Biochemist: A phenylalanine on the C-terminal helix stands out at this site on ribosome-binding factor A from Campylobacter jejuni.

The target sequence is: MNPSEIKKLRTESILKELIPEALANLDDENLKNLCVVDVECKKGRYDAFVYLDKMFFNVHEQEKILSSLKKASRALQNYCMSEQGWYRCPNFHFKFDDRLEYQNHMDALFEKIKKDKNES

The starting minibinder, 65 residues in two helices, is: MTKEEAKAHQRQIVNKRLDKVQEWYDRLYKVAEESGGGHAEDIEELFRIINEINNKYLKALKRIQ

Modelled complex:
């Protein structure tokens, strides 16, 4: 693993810890209750993709949350820079985790078993 | 809030999700028992899915400690 990859992984690890702290300190109940499941840096450490858990949020709520996070992004970066003594923090790009495929598949399997029981 | 208070809040967030996963396990155990060996492939796939989601949340919880 080269030095650039080591710095990227270290940054990802730090942000996985700090972004939830920054969120917890916001006054917005919808943002402070978000669950960060992963962070991936892109273009070295210029961008950080922050993956949020979808459980308990429908599609409309997810869109509203992403809009709110755009507005809060600078405050979240400032928290991380202050905590780490960083001159610069990656630009945050928030996304909901695409585990929706697994949840939909699970729901379909439960319904399939339920349907077969009712027919037998 | 303090760092310890933030960690407690973060644990609560993840634990709420693990509680939901436990509800899924409980539902699946009941379905498996009632099926009497029927639907084995679908039940196994459900275990695989729920285990994967459970492990995601356990990893997130471990990072807070």
């Amino acid at each position: 693993m080269n030095p650039s990859e080591i710095k990227k992984l270290r940054t990802e690890s730090i942000l996985k810890e700090l972004i939830p702290e920054a969120l917890a300190n916001l006054d917005d109940e919808n943002l402070k209750n978000l669950c960060v499941v992963d962070v991936e840096c892109k273009k070295g450490r210029y961008d950080a993709f922050v993956y949020l858990d979808k459980m308990f949020f429908n599609v409309h709520e997810q869109e509203k949350i992403l809009s709110s996070l755009k507005k809060a992004s600078r405050a979240l970066q400032n928290y991380c820079m202050s905590e780490q003594g960083w001159y610069r923090c990656p630009n945050f790009h928030f996304k909901f985790d695409d585990r929706l495929e697994y949840q939909n598949h699970m729901d379909a399997l439960f319904e399939k078993i339920k349907k077969d029981k009712n027919e037998s | 809030m303090t760092k310890e208070e933030a960690k407690a809040h973060q644990r609560q967030i993840v634990n709420k999700r693990l509680d939901k996963v436990q509800e899924w396990y409980d539902r699946l155990y009941k379905v498996a028992e009632e099926s009497g060996g029927g639907h084995a492939e679908d039940i196994e796939e459900l275990f695989r899915i729920i285990n994967e989601i459970n492990n995601k949340y356990l990893k997130a919880l471990k990072r807070i400690q």

Structural biologist: The structures and the effects of every mutation are computed, not measured. Each trial modifies the best design so far, called the reference, and is compared with it.

Biochemist: What is your verdict on K3->R, R27->E, I53->Y and I64->V?

Structural biologist: Favourable: predicted binding goes up, and this becomes the reference. Binder R3 keeps the lysine's salt bridges to target E21 and E83. E27 still lies against target F110 and now pairs with K114, suggesting that a negative charge suits this spot. Binder Y53 and V64 only graze the target. No mutation can be credited alone.

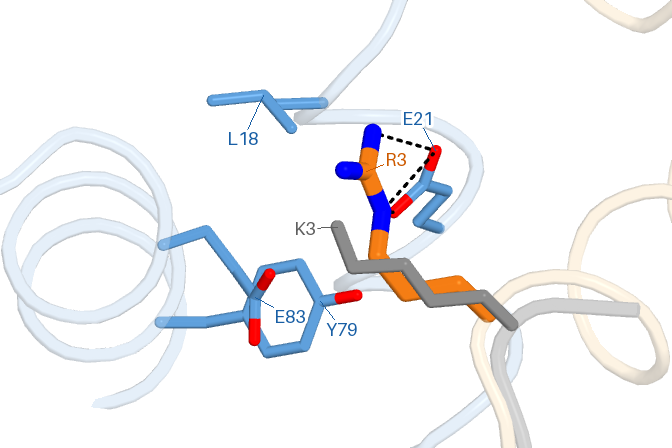
K3->R is shown with the old side chain gray, the new one orange, and target residues including E21 and E83 blue. These views use one predicted model apiece and draw its polar contacts as dashes; some don't hold up in repeat predictions, and the text doesn't count them.

Biochemist: Does binding rise after R3->K, R17->Y and W24->Y?

Structural biologist: No, it is predicted to fall sharply. Binder Y17 still touches target C35, M55 and F56, but loses arginine's salt bridge to D53 and hydrogen bond to the M55 backbone. That is a plausible cause, since binder K3 keeps its charge pairs and Y24 still meets target M55 and M106.

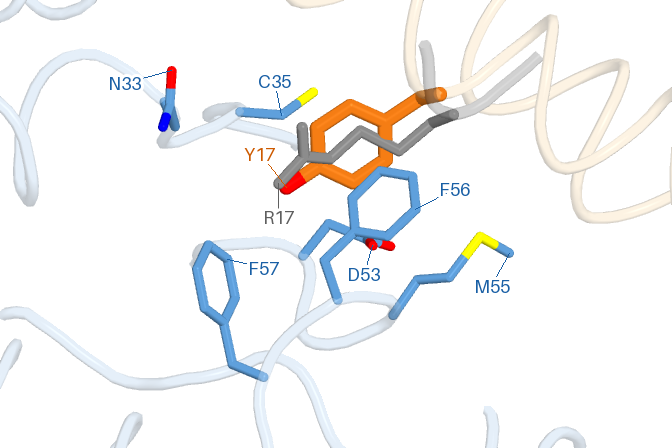
R17->Y is shown with target C35, D53, M55 and F56.

Biochemist: Is binding lower or higher after H9->Y, E27->W, L28->V and Y57->G?

Structural biologist: Much lower, in the prediction. Glycine removes binder Y57's hydrogen bond to target D53 and its contact with M55, while W27 gives up the pairing with target K114. These losses may matter most, because binder Y9 still bonds to target N33 and V28 still reaches target F110.

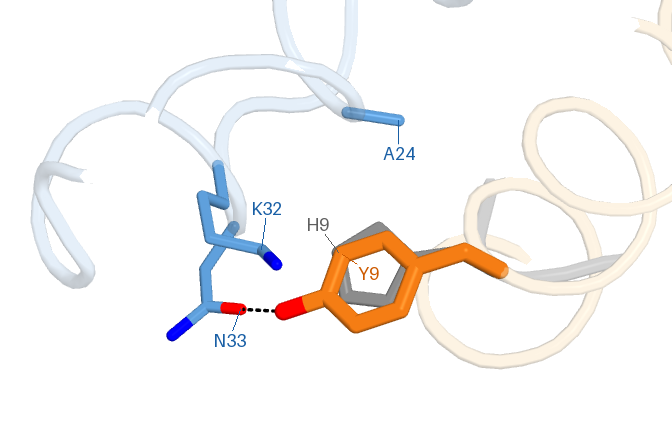
H9->Y is shown with target A24, K32 and N33.

Biochemist: Do Q10->V, W24->Y, L46->V and V64->L reduce the binder's hold?

Structural biologist: Yes, the modelled hold is reduced. Binder V10 cannot make glutamine's hydrogen bond to the target L34 backbone. Y24 bonds to target Q103 but leaves M55, and L64 loses a faint contact with target P20. Binder V46 keeps leucine's neighbours, though it may fill the space less well.

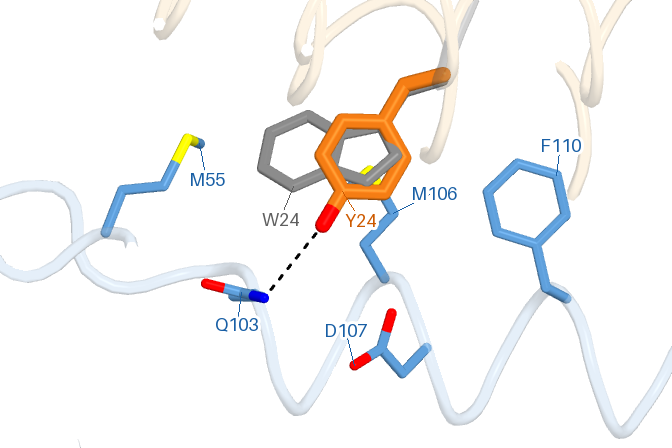
W24->Y is shown with target M55, Q103 and M106.

Biochemist: With M1->Y, R3->Y, E27->W and L28->Y, is the binder stronger or weaker than the reference?

Structural biologist: Weaker, as computed. Binder Y3 hydrogen-bonds to target E17 but forfeits the salt bridges to E21 and E83. W27 cannot pair with target K114, and Y28 only brushes F110, where leucine rested. Aromatic bulk seems a poor replacement for matched charges here.

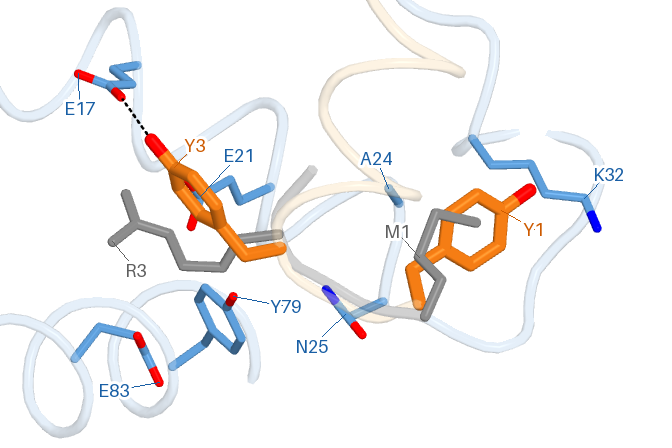
R3->Y and M1->Y are shown with target E17, E21, A24 and E83.

Biochemist: Do M1->T, Q10->L, K16->L and D42->F damage the interface?

Structural biologist: No, binding is expected to hold, and the reference stays. Binder L10 trades a hydrogen bond for added contact with target E21 and A24. F42 loses the salt bridge to target K112 but still covers L109 and I113. Binder T1 disengages, while L16 stays against target F56. Nonpolar contact may offset the polar losses.

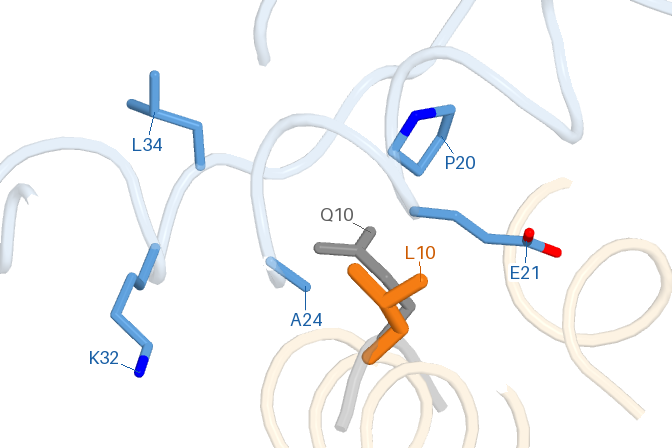
Q10->L is shown with target P20, E21, A24 and L34.

Biochemist: How would you judge L28->M, I49->Q, K56->S and R63->D?

Structural biologist: Very unfavourable: predicted binding drops steeply, and the binder shifts. S56 loses lysine's salt bridges to target D53 and D97, and polar Q49 gives up isoleucine's packing against target Y102 and M106. Binder D63 also loses contact. M28 reaches more of the target's helix, evidently without compensating.

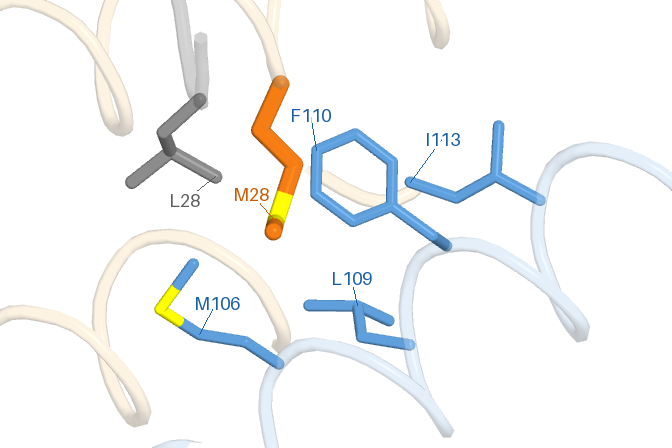
L28->M is shown with target M106, L109 and F110, with the old binder laid onto the new pose.

Biochemist: Does binding increase with D42->W, R48->W and R63->K?

Structural biologist: No, predicted binding stays flat, so the reference stands. Binder W42 keeps target L109 and I113 but loses K112, and W48 finds no steady partner. K63 stays beside target K16 and hydrogen-bonds to S13. The larger rings appear to add little useful contact.

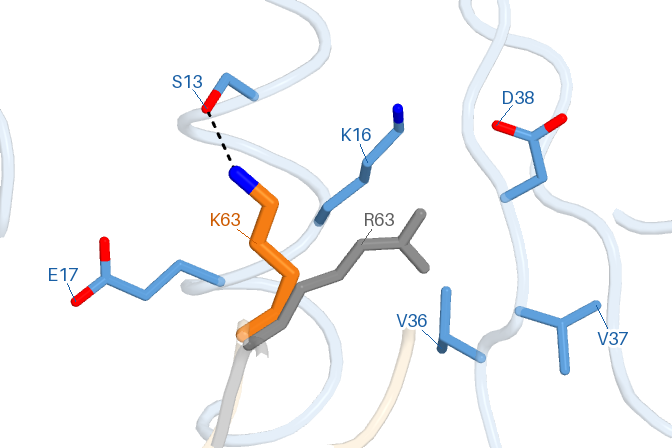
R63->K is shown with target S13, K16 and V37.

Biochemist: Is binding higher or lower with K7->R, K16->Y, E34->Y and S35->M?

Structural biologist: Far lower, by prediction. In the reference, binder K7, K16 and E34 touch target E21, F56 and K117 respectively, and S35 skims target I113. The variant cannot be placed reliably on the target, so contacts cannot explain the result.

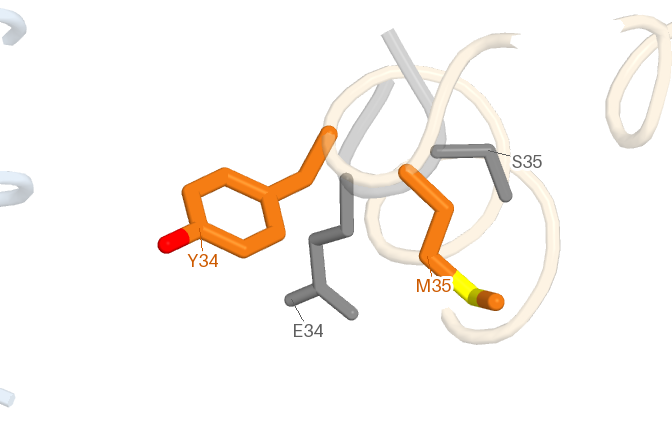
E34->Y and S35->M are shown with the old binder laid onto the new pose and no target residue close enough to draw.

Biochemist: Do H9->E, H39->K and K56->H loosen the hold?

Structural biologist: Yes, the computed hold is looser. Binder E9 loses histidine's hydrogen bonds to target N33 and the K32 backbone. K39 brings a positive charge near target K112, probably an unwelcome one. Binder H56 still touches target V37, but this shorter, mostly neutral side chain no longer pairs with D53 or D97.

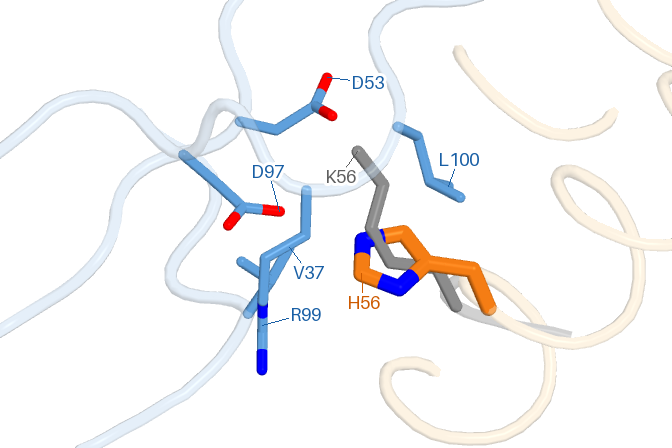
K56->H is shown with target V37, D53, D97 and L100.

Biochemist: Do R3->K, W24->Y and Y53->I make a stronger binder or a weaker one?

Structural biologist: A weaker one is predicted. Binder K3 retains its salt bridges and I53 touches target Y102, but Y24 keeps only M106 of the target residues that tryptophan spanned. The smaller ring may contribute, although its effect cannot be separated from the reversions at 3 and 53.

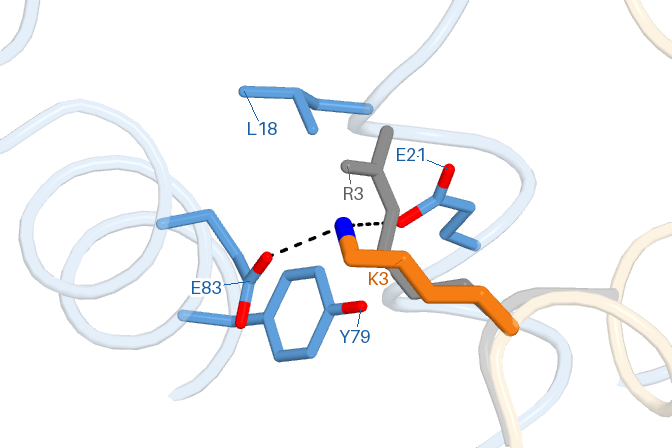
R3->K is shown with target E21, Y79 and E83.

Biochemist: Is the interface harmed by Q10->F, R48->L, Y53->H and K56->D?

Structural biologist: Yes, binding is expected to suffer. Binder D56 pairs with target R99, but abandons D53 and faces the like charge of D97. This again suggests that the acidic patch prefers lysine. New contacts from binder F10 to target C35 and from H53 to target R99 do not rescue the variant, and L48 makes no steady contact.

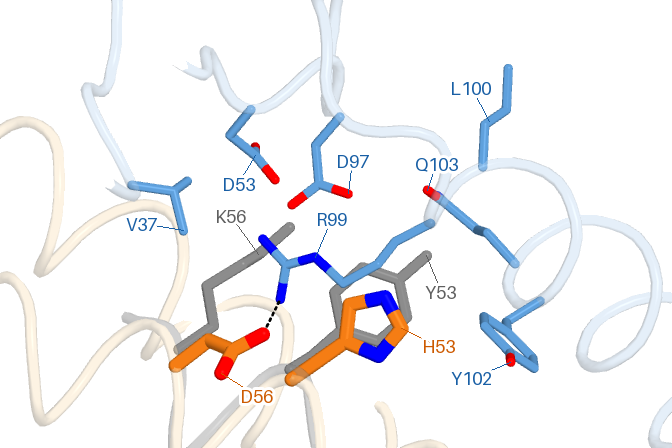
K56->D and Y53->H are shown with target D53, D97 and R99.

Biochemist: What is the verdict on L46->W and R63->H?

Structural biologist: Mildly favourable: predicted binding edges up, making this the reference. Binder W46 keeps target L109 and F110 and exchanges M106 for I113. H63 still touches target K16 without arginine's positive charge, which may relieve repulsion. Meanwhile, binder E27 loses its salt bridge and L28 its contact with target F110.

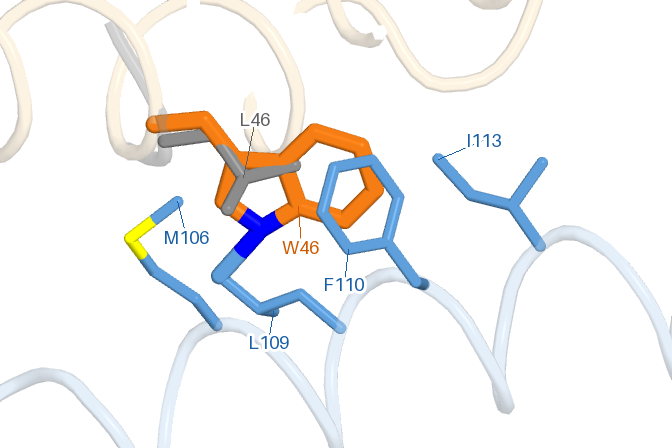
L46->W is shown with target M106, L109, F110 and I113.

Biochemist: Does binding rise after I13->V, W46->L and E52->A?

Structural biologist: Yes, slightly in the prediction, and this becomes the reference. Binder L46 regains target M106, while the E27 salt bridge and L28 contact return. V13 keeps target N33 and C35, and A52 keeps target L100. Tryptophan therefore looks dispensable at 46, hinting that H63 helped in the previous trial.

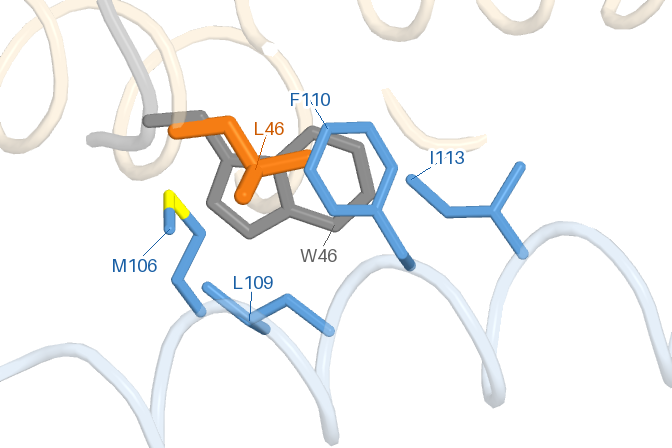
W46->L is shown with target M106, L109, F110 and I113.

Biochemist: Is binding lower or higher after W24->Y, L28->A, Y53->M and H63->N?

Structural biologist: Neither: predicted binding is essentially the same, and the reference stays. Binder Y24 loses target M55 and Q103, while M53 trades hydrogen bonds to the target backbone for contact with M106. Binder A28 and N63 keep their partners. Tyrosine at 24 is thus tolerable in this combination, perhaps because methionine packs nearby.

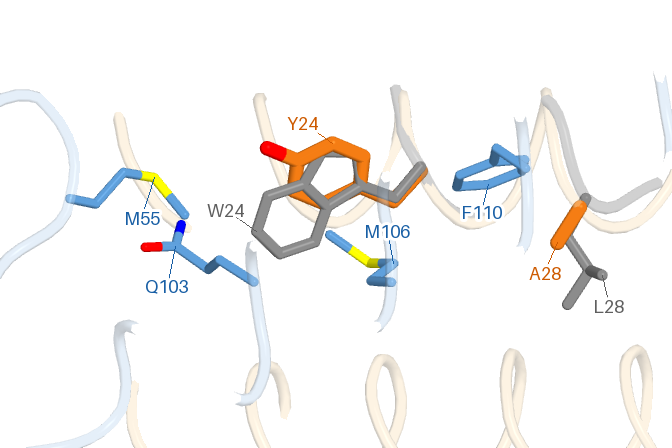
W24->Y and L28->A are shown with target M55, Q103, M106 and F110.

Biochemist: Which design is best overall?

Structural biologist: The one carrying K3->R, I13->V, R27->E, E52->A, I53->Y, R63->H and I64->V. It is predicted to bind far better than the start, with a confidently modelled interface.

Its sequence is: MTREEAKAHQRQVVNKRLDKVQEWYDELYKVAEESGGGHAEDIEELFRIINAYNNKYLKALKHVQ

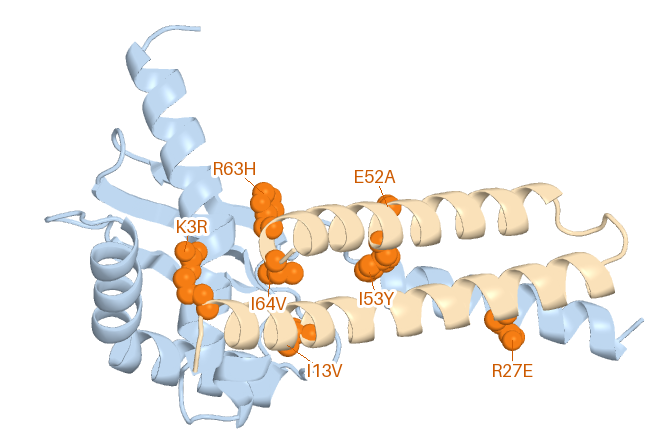
The final complex is shown with the target pale blue, the binder pale orange, and side chains that differ from the start as orange spheres.

Biochemist: What does this target want from a binder?

Structural biologist: The predictions favour matched charges around a nonpolar core, though grouped mutations leave each position's role an inference. Target D53 is met by binder R17, K56 and the hydroxyl of Y57, with K56 also reaching target D97. A positive residue at binder position 3 suits target E21 and E83, a negative one at 27 suits target K114, and binder H9 supplies hydrogen bonds around target N33.

Hydrophobic side chains at binder positions 24, 28, 31, 46, 49 and 50 cover target M55 and the helical face from Y102 to I113, including that prominent phenylalanine, F110. Binder position 42 tolerates aromatics, and a largely neutral residue at 63 suits the neighbouring target K16.

The predictions argue against removing the partners of target D53, replacing the charges at binder 3 and 27 with aromatics, making position 49 polar, or placing a positive charge beside target K112.